# Nanobody binding to a bacterial GP-PDE domain-containing protein

Target sequence: MPSDLWIARSGPKPLIIAHRGGAALAAENTVEALQAAACCGADAIETDIRLTKDGTFVCMHDDDLRRLCGNARAVSDVDLATLRHLLPATMTLREALAASGSLGVLLDIKLADPRQVGRILDEVAGAHAAGRTMLGLRSLELIAAARSAREDIAILAFLEEPDAARRARDAGADWFRLWQGDASPERSALVRRAGLHLAIMVGQPRSTPLPEYPPFPVGLIDREGLERLRPIGPEAILLDDPRLAAGCFGQGLPPGSDQQSMPA

Starting nanobody, numbered sequentially like the target: EVQLVESGGGVVQPGGSLRLSCVASRITIATISMAWYRQTPGNQRDWLATILTDGLALYADSVKGRFTVSRDNAKNTVYLQMNSLRPEDTALYYCRDLRNRYWGQGTLVTVSS

This is the structural model for those sequences.
């Protein structure tokens, strides 16, 4: 049966998904971040899945090592041992599934080959994590292939086209991600009308800022930006700091509090 | 009850072509994604192609460029055009209604010299 966390969900409070394990809490995509997310109000973690030269699934956002350690090699060009020499905190998929404990897991699959998605599903099943894991897939072909292989896994569409909800549902998705700047009330209603759960990713989707998006890098947002999501009614929010969403959606705003010490 | 009836299978030489049909009854396919699968003995059914409600076709890599899925909503029928057939395409071919999860009984395709 599909996950109760991802599929049978009800209620007005959005799931809080710690982006890259909670990148505001600790180094991105590490066991330390996942453990911090569990303590800081997250309902789930999100992590990025890539493949090493020797066939190991690792948690890594970028396709190369430049940003994280100054090395120009691609993740696909190094084996796990070399990768861990350069970045000792690198998690494998197996380690991330174990370290997430009882949290939900959203896997952002950076791979295009459906056979590798099948192998990821085998590892998820072997960890007894299918009930709390959702696959994030970036093409209609991967969505169709994954749904064909497994009926019992939740699938999120990470499609770039914001109006692709009906196609995503038709291909077999359960969830659709909109960037916050794409999430008009009208579009959000169309996503739900297509029968999909709505997730919102905060921040800028591109390196060149666009004025319709919050003025923050991917995964970052302020409290005002989070409050603007209330009328959209997302069922999940992906952000770097789960504490911000927990404060905003868990308790509401404190009555009468002034964030400055005196009026102007 | 939904019924899906596949036809058009047969014996063909390598490099040949076949066109499979899947006629649906008791359901209107115009609003449903339809898919083709195949199965060899002892193996799971393999996804081959899906045709979405708006006519967009998606293909598994193993058949892309050789197979074409299409629909005729007026005849309540889905087709699979199979070109450049190879011995490994020998299988029982099924269509599927992805909303109600019904399978047909299949049509056999044998590719041999």
């Amino acid at each position: 049966m599909p996950s109760d966390l991802w599929i049978a969900r009800s209620g007005p409070k959005p799931l809080i998904i710690a982006h890259r394990g909670g990148a505001a809490l600790a180094a991105e995509n590490t066991v330390e971040a996942l453990q911090a997310a569990a303590c800081c109000g997250a309902d789930a973690i999100e992590t990025d899945i890539r493949l090493t030269k020797d066939g190991t699934f690792v948690c890594m956002h970028d396709d190369d090592l430049r940003r994280l350690c100054g090395n120009a090699r691609a993740v696909s060009d190094v084996d796990l041992a070399t990768l861990r020499h350069l970045l000792p905190a690198t998690m494998t998929l197996r380690e991330a599934l174990a370290a997430s404990g009882s949290l939900g897991v959203l896997l952002d699959i950076k791979l295009a080959d459906p056979r590798q998605v099948g192998r990821i599903l085998d590892e998820v099943a072997g960890a007894h994590a299918a009930g709390r894991t959702m696959l994030g897939l970036r093409s209609l072909e991967l969505i169709a292939a994954a749904r064909s292989a497994r009926e019992d896994i939740a699938i999120l569409a990470f499609l770039e086209e914001p109006d692709a909800a009906r196609r995503a549902r038709d291909a077999g998705a359960d969830w659709f991600r909109l960037w916050q700047g794409d999430a008009s009330p009208e579009r959000s209603a169309l996503v739900r009308r297509a029968g999909l759960h709505l997730a919102i990713m905060v921040g800028q989707p591109r390196s060149t800022p666009l004025p319709e998006y919050p003025p923050f890098p991917v995964g970052l947002i302020d409290r005002e930006g989070l409050e603007r999501l209330r009328p959209i009614g997302p069922e999940a929010i992906l952000l770097d700091d789960p504490r911000l969403a927990a404060g905003c959606f868990g308790q509401g705003l404190p009555p009468g509090s002034d964030q400055q010490s005196m009026p102007a | 009850e939904v019924q899906l009836v596949e036809s058009g299978g047969g014996v063909v030489q390598p490099g040949g072509s076949l066109r499979l049909s899947c006629v649906a009854s008791r359901i209107t396919i115009a609003t449903i994604s339809m898919a083709w699968y195949r199965q060899t003995p002892g193996n799971q059914r393999d996804w081959l192609a899906t045709i979405l409600t708006d006519g967009l076709a998606l293909y598994a890599d193993s058949v892309k460029g050789r197979f074409t899925v299409s629909r005729d909503n007026a005849k309540n029928t889905v087709y699979l055009q199979m070109n450049s057939l190879r011995p490994e395409d020998t299988a029982l071919y099924y269509c599927r209604d992805l909303r109600n999860r019904y399978w047909g009984q299949g049509t056999l395709v044998t590719v041999s010299s």

All structures and binding effects here are computed rather than measured, and they may be mistaken.

## Positions 58 and 53 in CDR2

The first mutant, L58K, replaces binder Leu58, which rests against Leu140 and Glu141 on a target helix. Bearing this replacement, the binder is predicted to bind much less strongly than the starting design, which remains the running best. No reliable bound arrangement emerges. Although lysine could in principle pair with Glu141, its charged, flexible chain is probably a poor substitute for leucine beside Leu140.

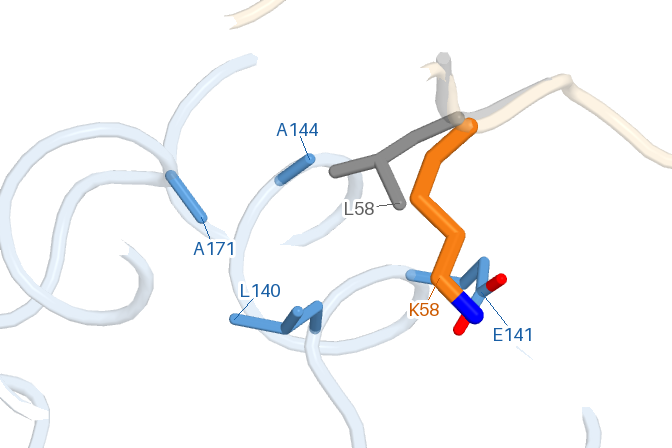
L58K is overlaid on the earlier design's pose near target Leu140, Glu141, Ala144 and Ala171, with the old side chain gray, the new one orange and target residues blue. Throughout, dashed lines are the polar contacts of just the one model drawn; the discussion ignores those that don't recur across predictions.

T53K replaces binder Thr53, which hydrogen-bonds to target Asp170. The variant is predicted to be strongly affinity-lowering and is dropped. The complex cannot be modelled with confidence. Lysine removes a short-reaching hydroxyl and brings positive charge near target Arg166, and either might outweigh an attraction to Asp170.

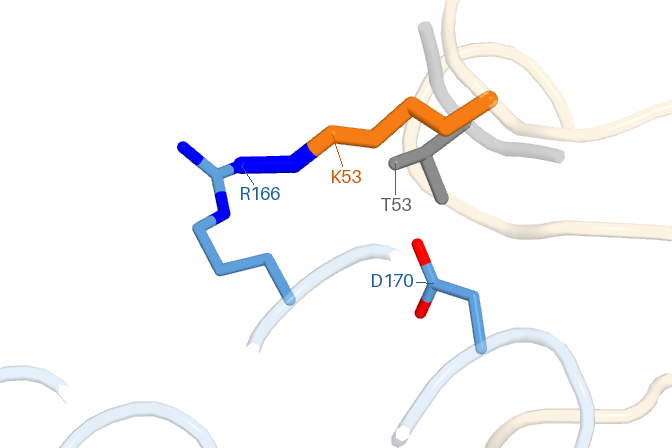
T53K is shown with target Arg166 and Asp170.

L58Y puts tyrosine in place of the binder leucine lying against target Leu140 and Glu141. The computed outcome is a large loss of binding, so Leu58 stays. This mutant has no dependable pose, and the rigid aromatic ring may be too bulky for the site.

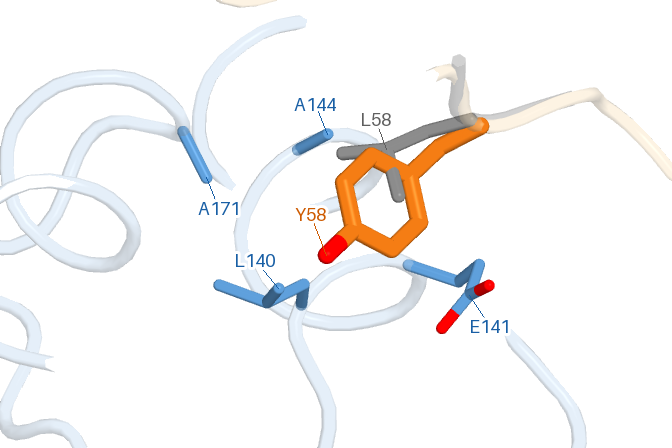
L58Y is overlaid on the earlier design's pose near target Leu140, Glu141, Ala144 and Ala171.

## CDR1 and CDR2 around target Arg166, Arg167 and Asp170

T31D changes binder Thr31 in CDR1, which only grazes target Arg166. Predicted affinity for the target improves, and this mutant becomes the running best. Asp31 makes no persistent contact with the target, so direct contacts do not explain the gain. A longer-range attraction to the target's arginines is one possibility.

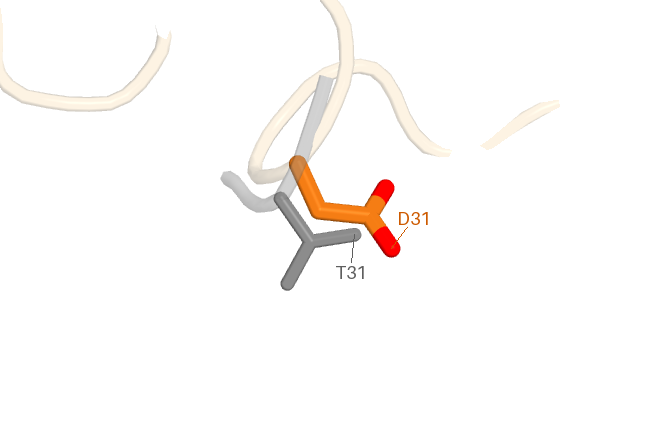
T31D is shown alone, with no target residue close enough to be drawn.

T53S removes a methyl group from binder Thr53, which in the running best hydrogen-bonds to target Arg166 and Asp170 and also leans on Asp170. With this replacement, the binder is expected to bind about as strongly as before, and Thr53 is retained. Serine keeps the hydrogen bonds but loses the packing. Together with T53K, this suggests that a small hydroxyl-bearing side chain matters more here than the methyl group.

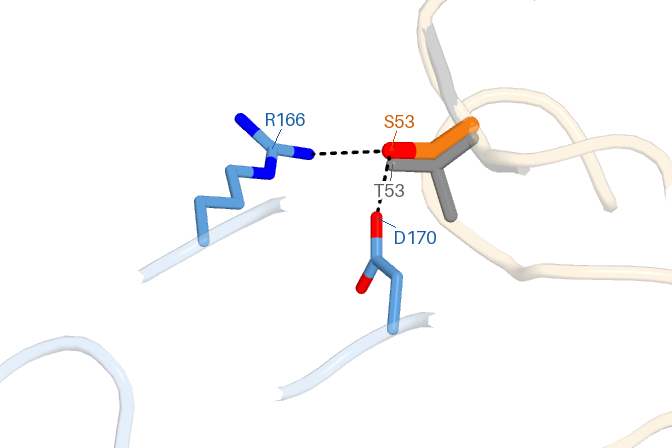
T53S is shown with target Arg166 and Asp170.

L56V shortens binder Leu56, a CDR2 residue lying against target Arg167. The variant is modelled as sharply affinity-lowering and is not kept. Valine hardly reaches Arg167. An arginine's hydrocarbon stem offers a surface for nonpolar packing, and leucine's extra length is probably needed to use it.

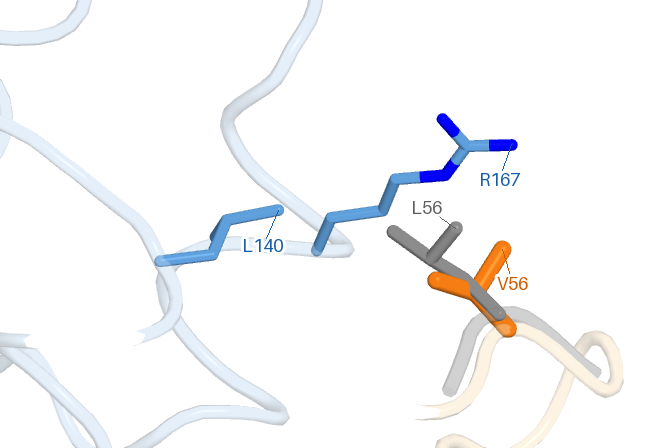
L56V is shown with target Leu140 and Arg167.

S33G removes the side chain of binder Ser33 in CDR1, which hydrogen-bonds to the backbone of target Asp170. The predicted outcome is a large loss of binding, and Ser33 stays. The mutant cannot be placed reliably on the target. Glycine has no hydroxyl for that bond, and its flexibility may also loosen the end of the loop.

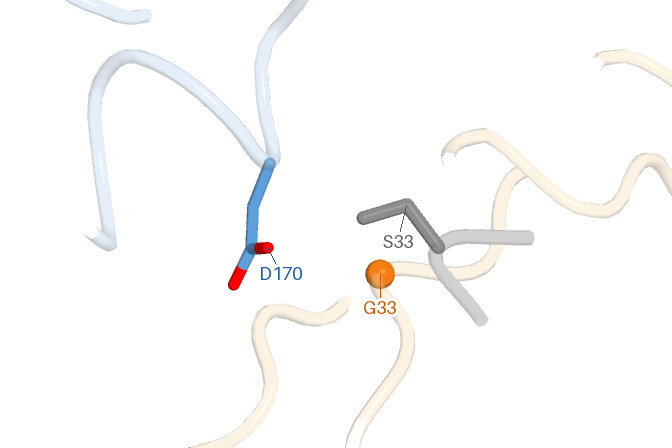
S33G is shown with target Asp170.

D54E lengthens binder Asp54 in CDR2, the salt-bridge partner of target Arg167. Computed affinity worsens greatly, leaving the running best unchanged. No trustworthy pose is found even though the charge is preserved. The extra methylene may misplace the carboxylate or disturb the CDR2 turn, where aspartate often fits well.

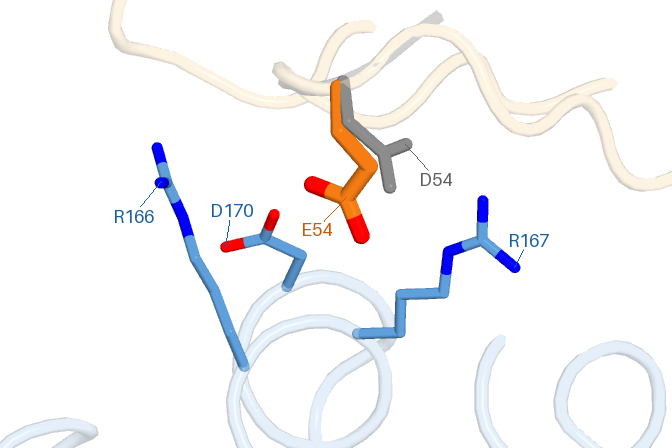
D54E is overlaid on the earlier design's pose near target Arg166, Arg167 and Asp170.

## Leu58 and Leu52 in CDR2

L58I exchanges binder Leu58, next to target Leu140 and Glu141, for its isomer. Carrying isoleucine, the binder is predicted to bind less strongly, so the replacement is set aside. Ile58 touches the same target residues, while binder Ser33 gains packing against target Asp170 and the binder's Thr53 backbone gains a hydrogen bond to it. These contacts do not account for the decline. Branching closer to the backbone may make the fit less comfortable.

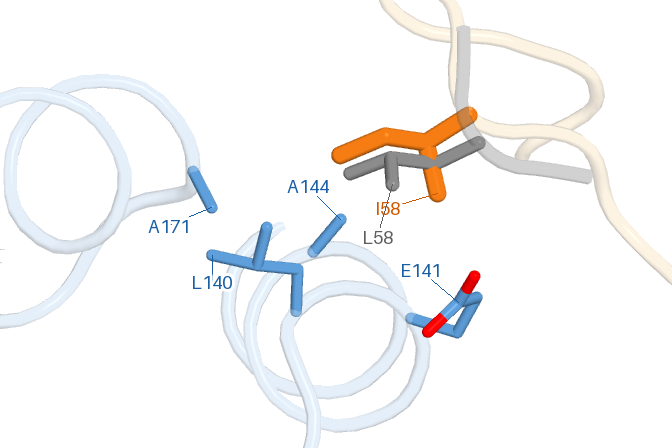
L58I is shown with target Leu140, Glu141, Ala144 and Ala171.

The next mutant combines L52Y and L58G. Binder Leu52 sits against target Arg167 and Asp170, and binder Leu58 against target Leu140 and Glu141. The pair is predicted to be strongly affinity-lowering, and neither replacement is carried forward. The binding arrangement becomes uncertain. Tyrosine could crowd one site and glycine could leave a gap at the other, but this mutant cannot separate their effects.

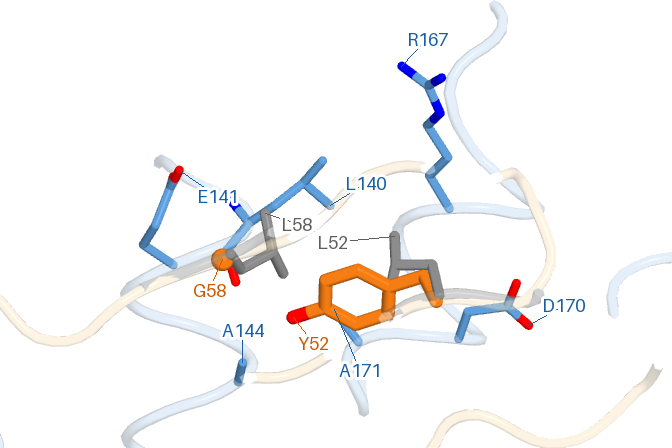
L52Y and L58G are overlaid on the earlier design's pose near target Leu140, Glu141, Ala144, Arg167, Asp170 and Ala171.

## CDR3 and CDR2 along the target's helices and Glu151 loop

L98M replaces binder Leu98 in CDR3, which has no consistent contact with the target. The modelled outcome is a large gain in binding, and the mutant, carrying T31D and L98M, becomes the running best. Met98 brushes target Ser148, and the binder's Thr53 backbone gains a hydrogen bond to target Asp170. Methionine's longer, flexible chain may help the binder settle against the helix. The contacts explain so large a gain only partly, since the same backbone bond also appears with L58I.

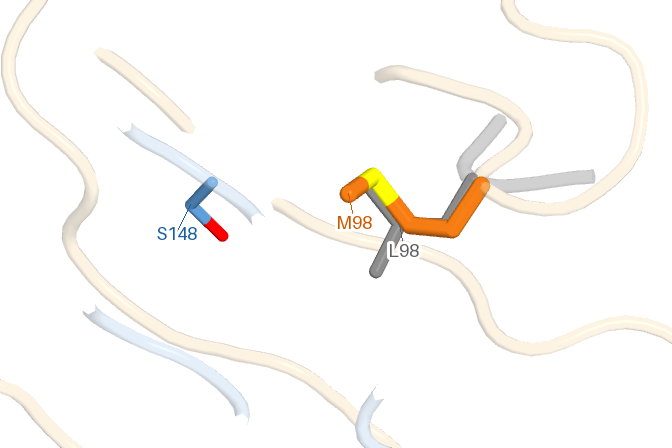
L98M is shown with target Ser148.

D54M replaces binder Asp54, which now packs against target Arg167 as well as forming the salt bridge. Predicted affinity drops steeply, and Asp54 stays. The mutant yields no convincing complex. Methionine cannot pair with arginine's charge, and since glutamate also fares badly, the position appears to need both a negative charge and a short side chain.

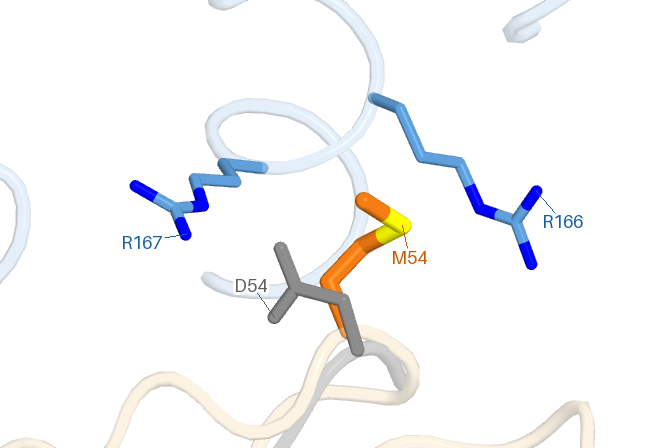
D54M is overlaid on the earlier design's pose near target Arg166 and Arg167.

L58M gives the binder an unbranched side chain where Leu58 meets target Leu140 and Glu141. With methionine here, the binder is expected to bind far less strongly, so the running best stands. Met58 keeps those contacts and reaches target Ala144, but the binder's framework residue Trp47 loses its packing against that alanine. The longer chain may intrude on its neighbour's space, trading away a more useful contact.

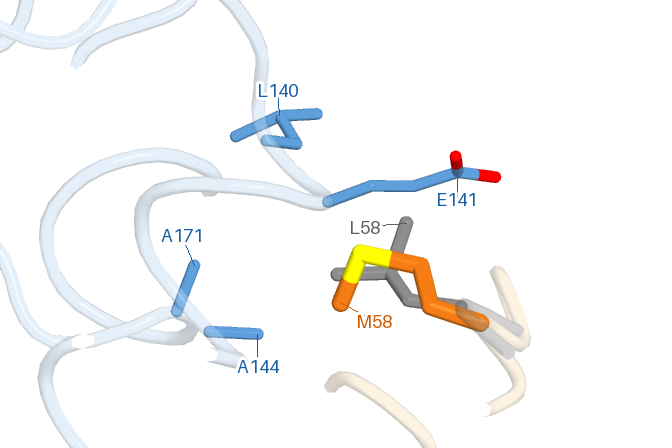
L58M is shown with target Leu140, Glu141, Ala144 and Ala171.

R96K and R101K together change two CDR3 arginines of the binder. Both form salt bridges with target Glu151, in a loop, and Arg101 also packs against it. The variant is predicted to be roughly affinity-preserving and is not adopted. Lys96 keeps its salt bridge, whereas Lys101 keeps only the packing. The pairing from position 96 may be enough for Glu151, although opposing effects of the two replacements could also cancel.

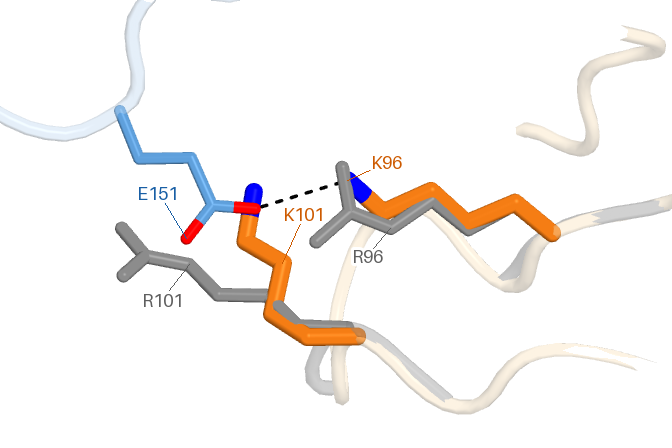
R96K and R101K are shown with target Glu151.

L58R introduces arginine where binder Leu58 contacts target Leu140 and Glu141. The predicted outcome is a severe loss of binding, and the replacement is discarded. As with lysine, no credible pose results. The nearby glutamate apparently cannot compensate for putting a long, charged side chain into a site suited to compact nonpolar packing.

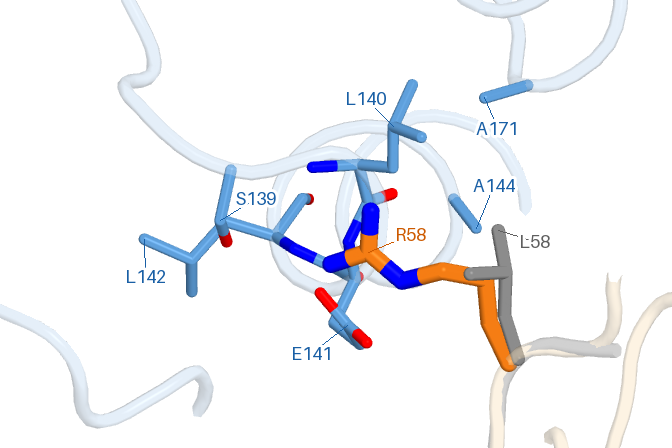
L58R is overlaid on the earlier design's pose near target Ser139, Leu140, Glu141, Leu142, Ala144 and Ala171.

L52Y, now on its own, enlarges binder Leu52, which lies against target Arg167 and Asp170. Computed affinity falls sharply, and Leu52 is retained. The pose is again uncertain, perhaps because the ring has too little room against the helix. L52Y alone is therefore enough for a large predicted loss, which leaves the effect of L58G in the earlier pair unknown.

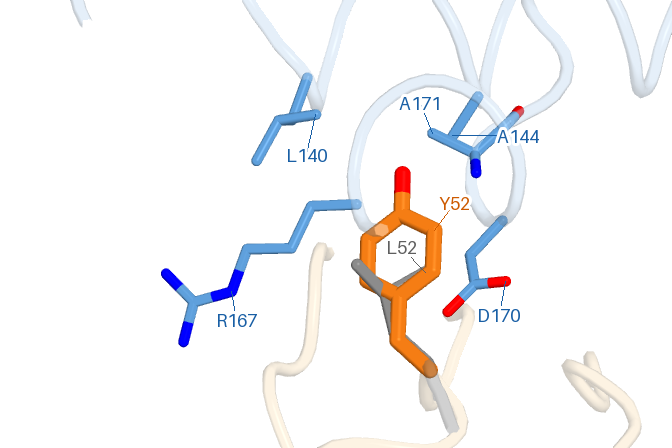
L52Y is overlaid on the earlier design's pose near target Leu140, Ala144, Arg167, Asp170 and Ala171.

Another mutant pairs Y59F with R101K. Binder Tyr59 in CDR2 makes only glancing contact with target Glu141, while binder Arg101 packs against target Glu151 and forms a salt bridge with it. Bearing both replacements, the binder is predicted to bind more strongly and becomes the running best. Phe59 still only skims Glu141, and Lys101 keeps the packing without the salt bridge, so the contacts offer no clear reason for the gain. Neither replacement is tested alone, so neither can be given the credit.

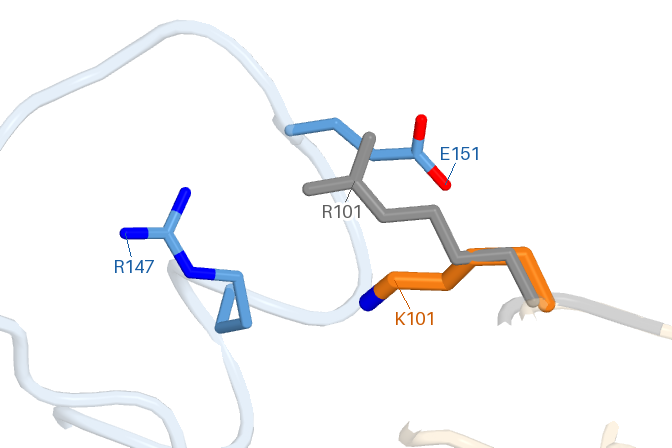
R101K is shown with target Arg147 and Glu151.

## The whole interface

The best design overall carries T31D, Y59F, L98M and R101K. It has a confidently modelled interface and is predicted to bind far better than the starting nanobody.

Final sequence: EVQLVESGGGVVQPGGSLRLSCVASRITIADISMAWYRQTPGNQRDWLATILTDGLALFADSVKGRFTVSRDNAKNTVYLQMNSLRPEDTALYYCRDMRNKYWGQGTLVTVSS

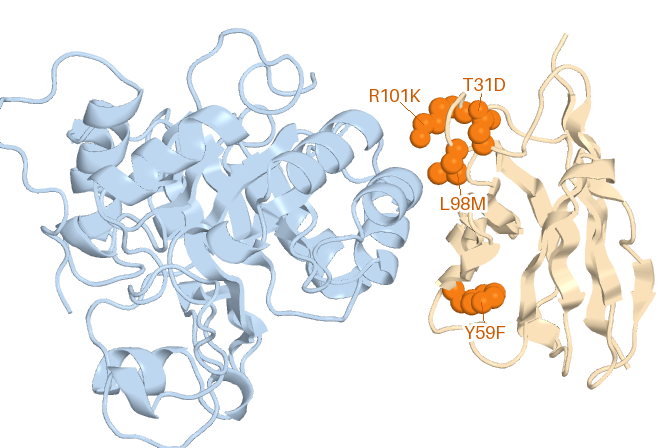
The final complex is shown with the target pale blue, the binder pale orange and the side chains that differ from the start as orange spheres.

Around target Arg167 and Asp170, the predictions favor a closely fitted set of binder residues: a short acid at 54 for the salt bridge, leucines at 52 and 56 for packing, and small hydroxyl side chains at 33 and 53 for hydrogen bonds. Threonine and serine serve about equally at 53. Against target Leu140 and Glu141, they favor leucine at binder position 58 over every alternative tried.

The binder's framework also contributes in the model, with Trp47 covering target Ala144, Ala145 and Ser148, and Tyr37 hydrogen-bonding to Ser148, though neither is varied. Target Glu151 pairs with a positive side chain at binder position 96, and a further salt bridge from 101 appears dispensable.

The predicted gains come from the binder's lightly engaged margins: aspartate at 31, methionine at 98, and phenylalanine at 59 together with lysine at 101. Within the main contacts, the predictions argue against tyrosine at 52 or 58, lysine at 53, positive charge at 58, a longer side chain at 54 and a shorter one at 33 or 56.